# Tuning a minibinder against nucleoid-associated protein str1598

The binder covers a mostly nonpolar surface on nucleoid-associated protein str1598 from Streptococcus thermophilus: one face of the methionine-rich N-terminal helix, together with the C-terminal tail. All structures and outcomes here come from computational prediction, and none is measured.

Target sequence: MMNMQNMMKQAQKLQKQMEKSQAELAATTFTGKSAQDLVVAELTGDKKVVNITFADAVVDPDDVETLQDMTVQALNDALGQIDEATKKSMGAFAGKLPF

Starting binder, 94 residues: SKEERQLAKVEAFIDAYDAILAENDRPDDIIRELLELIQSVEDDPDAEVIIVHGLTALMTAADSPGPKRRASKKPIEDFLPRLLAYYDARNRNQ

The binder's helix 3 runs along the target helix, its helices 2 and 4 meet the N-terminal end, and its helix 1 faces the tail. Each round makes three swaps in the baseline, the best binder so far. Residues belong to the binder unless marked as the target's.

## Round 1: I38V, T56A, T60M

I38V, T56A and T60M render the binder more potent in the prediction. In helix 3, A56 gives up threonine's hydrogen bond to the backbone of target A11, but packs against target A11, L14, Q15 and F93. M60 trades target F99 for Q15, M18 and F93. Both now bridge the target's helix and tail, which plausibly explains the gain. Position 38 in helix 2 stays peripheral. All three carry forward.

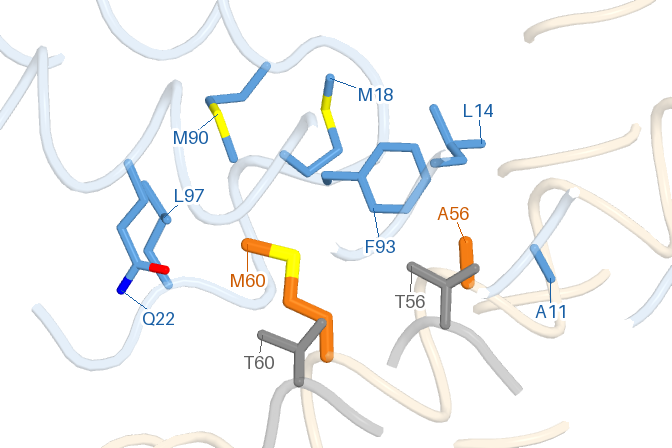
T56A and T60M near target A11, L14, M18 and F93, with old side chains gray, new ones orange and target residues blue. Here and below, any dashes link polar atoms that lie close in one sampled model; the discussion ignores those that don't recur across predictions.

## Round 2: D18I, A22E, A61I

In the model, D18I, A22E and A61I appear to boost binding. In helix 1, I18 replaces a salt bridge to target K96 with packing, while D15 takes over the charge pairing. Lysine's long stem and charged tip can serve both. I61 reaches target L97, where alanine made no lasting contact, and position 22 stays clear of the target. This becomes the baseline.

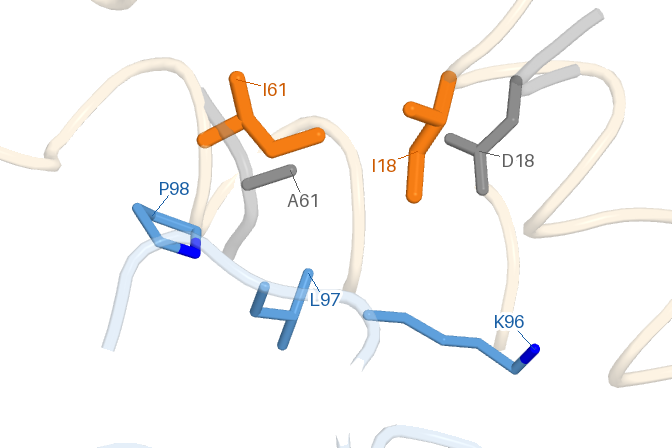
D18I and A61I beside target K96, L97 and P98.

## Round 3: D63K, N91D, Q94N

Checked in silico, D63K, N91D and Q94N look like a slight downgrade. K63 turns a like-charge encounter with target E19 into a salt bridge, but loses the hydrogen bond to target Q15. At the binder's C-terminus, D91 loses a hydrogen bond to the backbone of target M2, and N94 leaves target M1. These losses may outweigh the new pairing. The baseline stands.

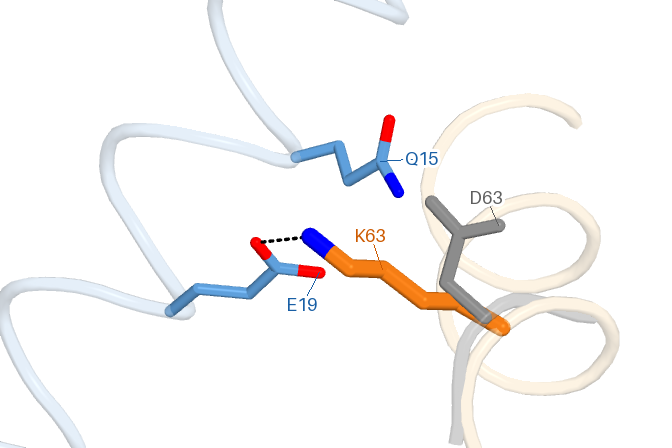
D63K beside target Q15 and E19.

## Round 4: S72K, N91D, Q94N

With S72K, N91D and Q94N, the binder is expected to grip about as tightly as the baseline, which stays. D91 again withdraws from target M1 and M2, although N94 keeps touching target M1. Position 72 in helix 4 has no steady partner either way. The hydrogen bond from N91 seems dispensable.

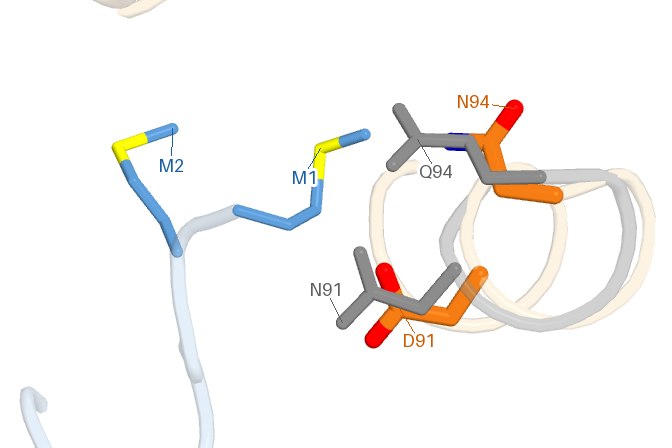
N91D and Q94N near target M1 and M2.

## Round 5: V10I, I51Q, A57L

V10I, I51Q and A57L make the predicted binding far weaker. No reliable pose emerges, so only the old contacts can guide us. I51 sits among target M2, M4 and M7, a greasy setting for an amide. V10 and A57 lie against target A92 and F93 respectively, where extra bulk may not fit.

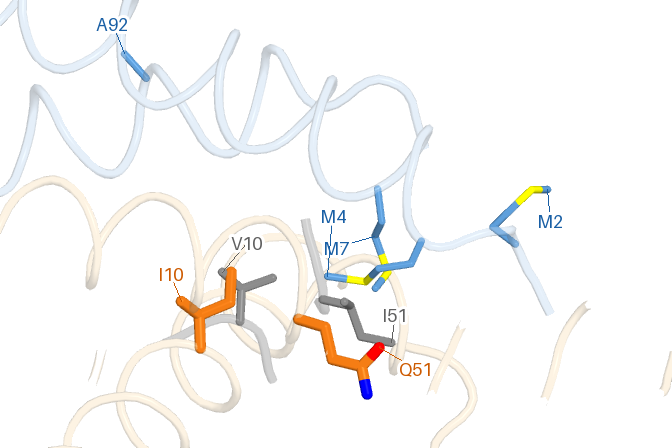
I51Q and V10I with target M2, M4, M7 and A92.

## Round 6: D15K, A56F, N91Y

D15K, A56F and N91Y appear to compromise modelled binding severely, leaving the pose uncertain. A ring may overfill the space A56 occupies between target A11, L14 and F93, and K15 puts a positive charge where target K96 had an acidic partner. The effect of tyrosine near the target's N-terminus cannot be separated from these.

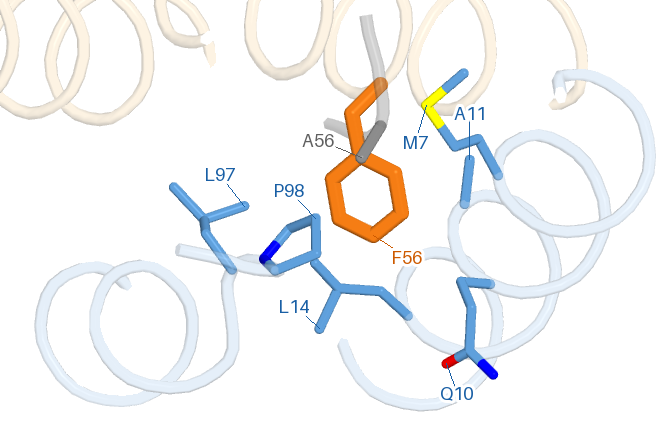
A56F with target Q10, A11, L14 and L97, the old binder overlaid on the new pose.

## Round 7: E48L, I51W, M60S

Computationally, E48L, I51W and M60S look like a major downgrade, with no trustworthy placement. Leucine cannot make E48's hydrogen bond to target Q10, and tryptophan may crowd the target methionines around position 51. Serine is probably too short to replace M60, which spans target Q15, M18, F93, L97 and F99.

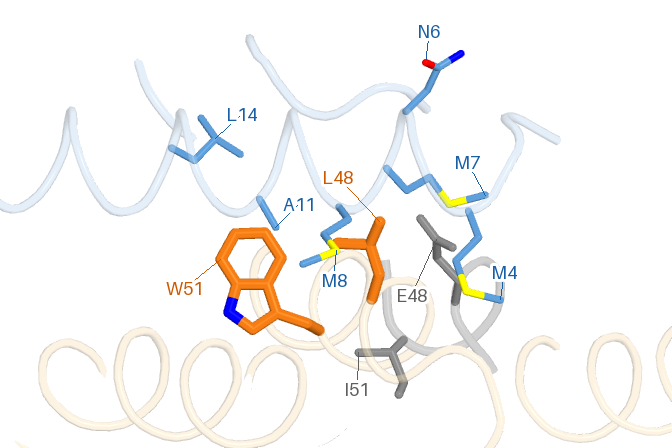
E48L and I51W with target M4, M7 and M8, the old binder overlaid on the new pose.

## Round 8: I51F, A56L, S64F

Once I51F, A56L and S64F are made, the predicted grip is far looser than the baseline's, and the pose is unresolved. Positions 51 and 56 are again enlarged, suggesting little spare room against the target helix. However, F64 also replaces a small loop residue resting on target P98 and may share the blame.

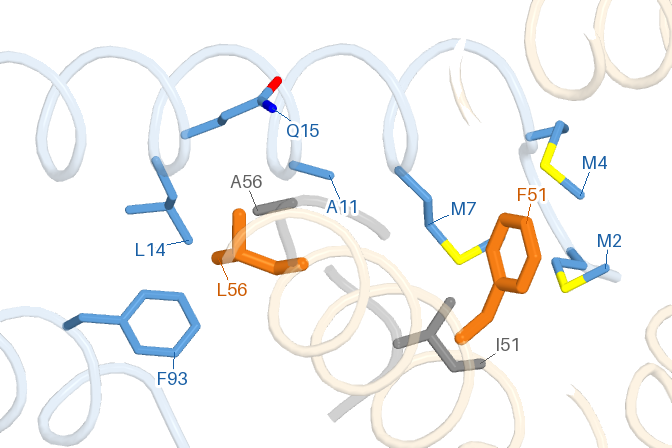
A56L and I51F with target M4, M7, A11, L14 and F93.

## Round 9: L7I, V52F, R69L

L7I, V52F and R69L render the binder far less potent in the model. I7 still meets target A92, and F52 adds target L14 to valine's contacts with target M7, Q10 and A11. L69 nearly leaves target P98, while E11 loses target K87, A92 and K96. The ring may disturb how the binder seats, despite touching more.

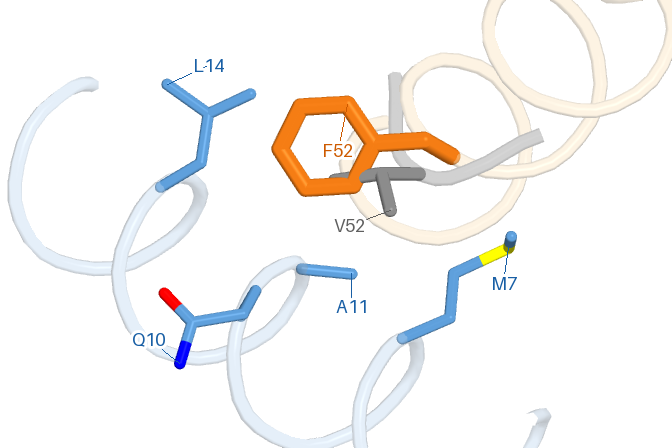
V52F against target M7, Q10, A11 and L14.

## Round 10: M59N, R69L, Q94W

By prediction, M59N, R69L and Q94W appear to weaken binding greatly. M59 lies across target A11, Q12 and Q15, whereas the shorter, polar N59 holds only target Q15, still with a hydrogen bond. L69 just grazes target P98, and W94 loses target M1. Thinner packing is a likely cause.

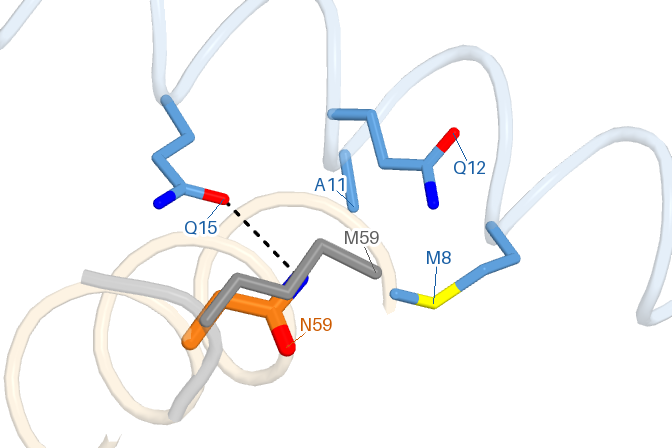
M59N with target M8, A11, Q12 and Q15.

## Round 11: V52I, M60Q, S64A

In silico, V52I, M60Q and S64A look like a large step down, and the pose shifts. Q60 hydrogen-bonds to target Q15 but releases target F93 and L97. I52 loses target A11, and A64 loses target P98. Glutamine is about as long as methionine, so position 60 probably needs nonpolar character as well as reach.

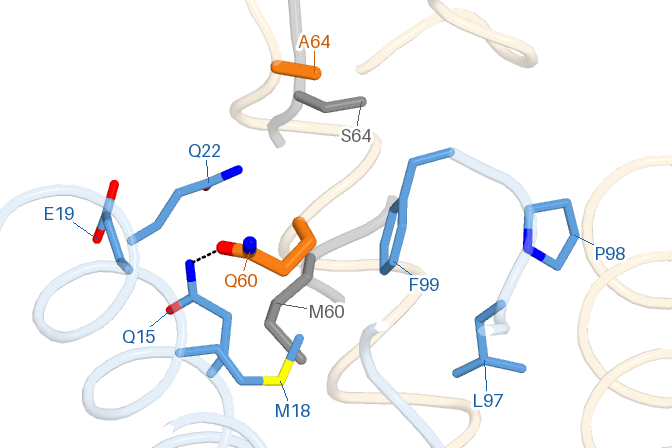
M60Q and S64A with target Q15, M18, L97, P98 and F99.

## Round 12: I14W, L55F, Y87Q

With I14W, L55F and Y87Q, the binder is expected to hold far more loosely, and it cannot be placed reliably. Q87 removes a helix 4 ring that covers target M2 and M4. Tryptophan may be too large where I14 meets target A92, F93 and K96. L55 only skims the target, so its part is unclear.

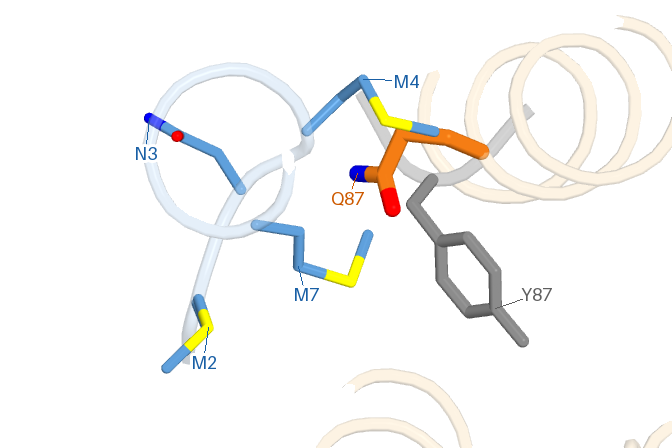
Y87Q with target M2, N3, M4 and M7.

## Round 13: I18E, L55W, L83D

I18E, L55W and L83D leave the binder far less potent by prediction, with no dependable pose. D83 places a charge where leucine meets target M4 and M8, and burying it is probably costly. W55 adds bulk near the same methionines. E18 could in principle pair with target K96, but does not rescue the combination.

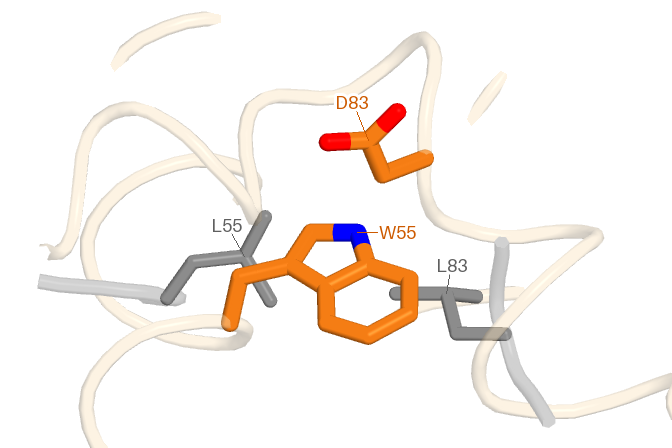
L83D and L55W, the old binder overlaid on the new pose.

## Round 14: M59H, L80F, L83V

M59H, L80F and L83V appear to reduce computed binding. H59 keeps methionine's partners, and F80 stays on target M8. The shorter V83 retains target M4 but loses target M8, and elsewhere I18 leaves target K96. Those gaps may explain the decline.

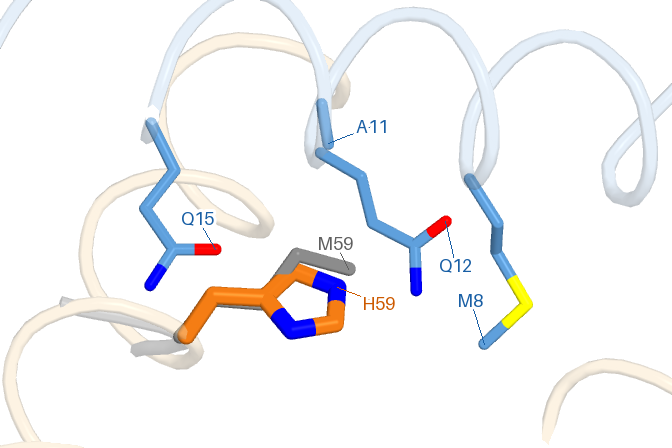
M59H with target M8, A11, Q12 and Q15.

## Round 15: E42M, D63Y, R69W

Modelled together, E42M, D63Y and R69W look like a severe downgrade, without a credible pose. The original side chains contact target M2, Q15 and P98 respectively. All three trade charge for greasier groups, which may suit the interface rim poorly, but the contacts do not identify a cause.

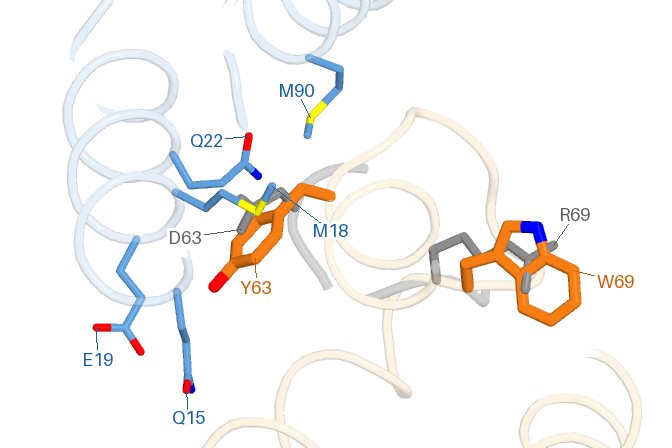
D63Y and R69W with target Q15, M18 and E19, the old binder overlaid on the new pose.

## Round 16: V52I, H53F, R69A

After V52I, H53F and R69A, the predicted grip is looser than the baseline's. I52 keeps valine's partners, F53 stays against target L14 and F93, and A69 leaves target P98. In helix 1, I14 slips off target A92 and F93, perhaps because the larger helix 3 residues nudge the tail.

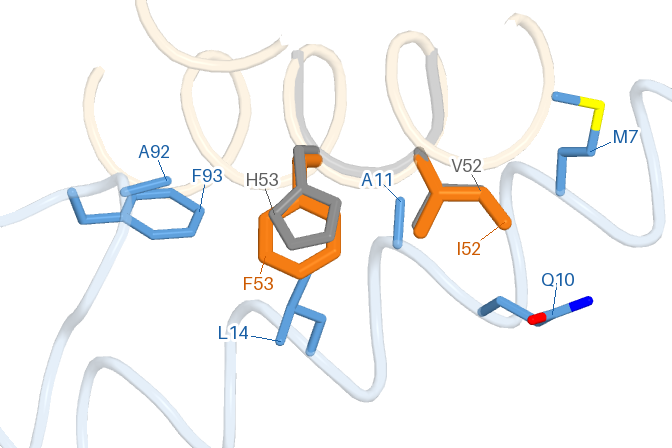
V52I and H53F with target M7, A11, L14 and F93.

## Round 17: R69A, S72K, N91D

R69A, S72K and N91D render the binder slightly more potent in the prediction. Position 69 gives up target P98, A69 and K72 only brush target F99, and D91 loses the hydrogen bond to target M2. The benefit may be indirect, as I18, L21 and E22 now gather around target F99. Each swap has also appeared in a neutral or losing set, so none earns sole credit. All three join the baseline, its first change since round 2.

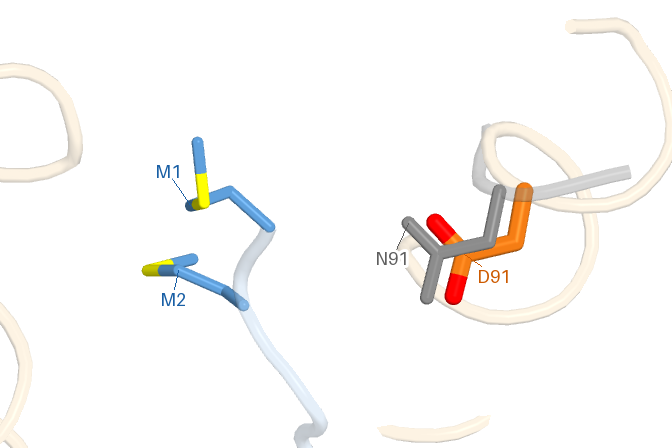
N91D near target M1 and M2.

## Round 18: V52M, L55I, K68Y

V52M, L55I and K68Y appear to impair predicted binding. M52 exchanges target M7 for L14, and I55 settles on target A11. Y68 loses lysine's contact with target F99, as do I18 and L21. Although S64 and P65 pick up that ring, its departure from helix 1 may be the cost.

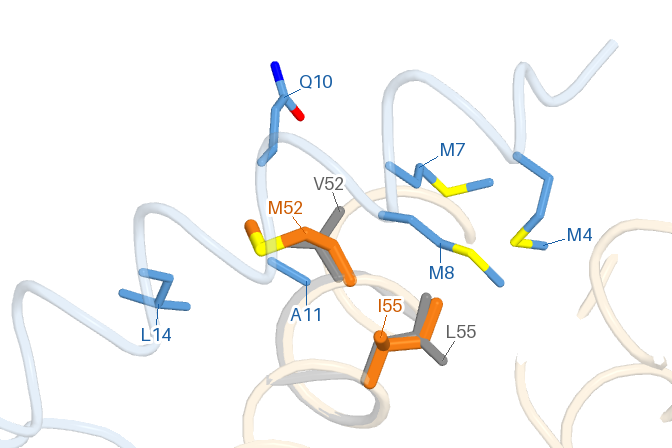
V52M and L55I with target M7, Q10, A11 and L14.

## Round 19: Y17I, V38I, D63K

Checked in silico, Y17I, V38I and D63K look like a wash. Position 17 has no lasting target contact, and position 38 still only grazes target M4. K63 again exchanges the hydrogen bond to target Q15 for a salt bridge to target E19, with no evident net benefit. The baseline stays.

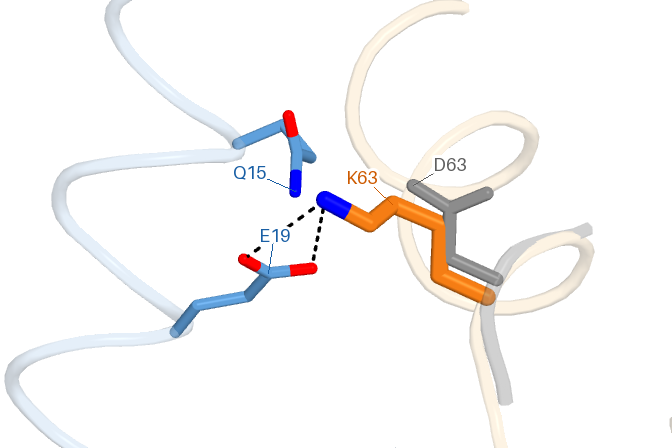
D63K with target Q15 and E19.

## What the target wants

The best design is that of round 17, predicted to bind far better than the start. It carries D18I, A22E, I38V, T56A, T60M, A61I, R69A, S72K and N91D.

Final binder: SKEERQLAKVEAFIDAYIAILEENDRPDDIIRELLELVQSVEDDPDAEVIIVHGLAALMMIADSPGPKARAKKKPIEDFLPRLLAYYDARDRNQ

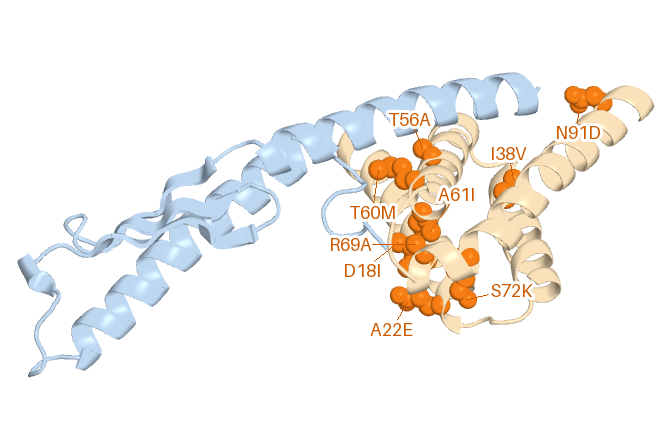
The final complex, with the target pale blue, the binder pale orange and side chains that differ from the start as orange spheres.

The predictions favor a closely fitted, nonpolar helix 3, though grouped swaps make each preference an inference. That means compact branched residues at I51 and V52, small ones at A56 and A57, and long, flexible ones at M59 and M60. M60 links the target's helix and tail, with I61 extending the cover over target L97 and F99.

On one flank, the models favor hydrophobic L80, L83, L84 and Y87 over the target's N-terminal methionines. On the other, they favor aliphatic I14, I18 and L21 against the tail, with acidic E11 and D15 pairing with target K87 and K96 respectively.

The predictions argue against extra bulk at 51, 52 and 56, and against polar or charged replacements at 51, 59, 60, 83 and 87. On this surface, a snug nonpolar fit seems to count for more than an added hydrogen bond or salt bridge.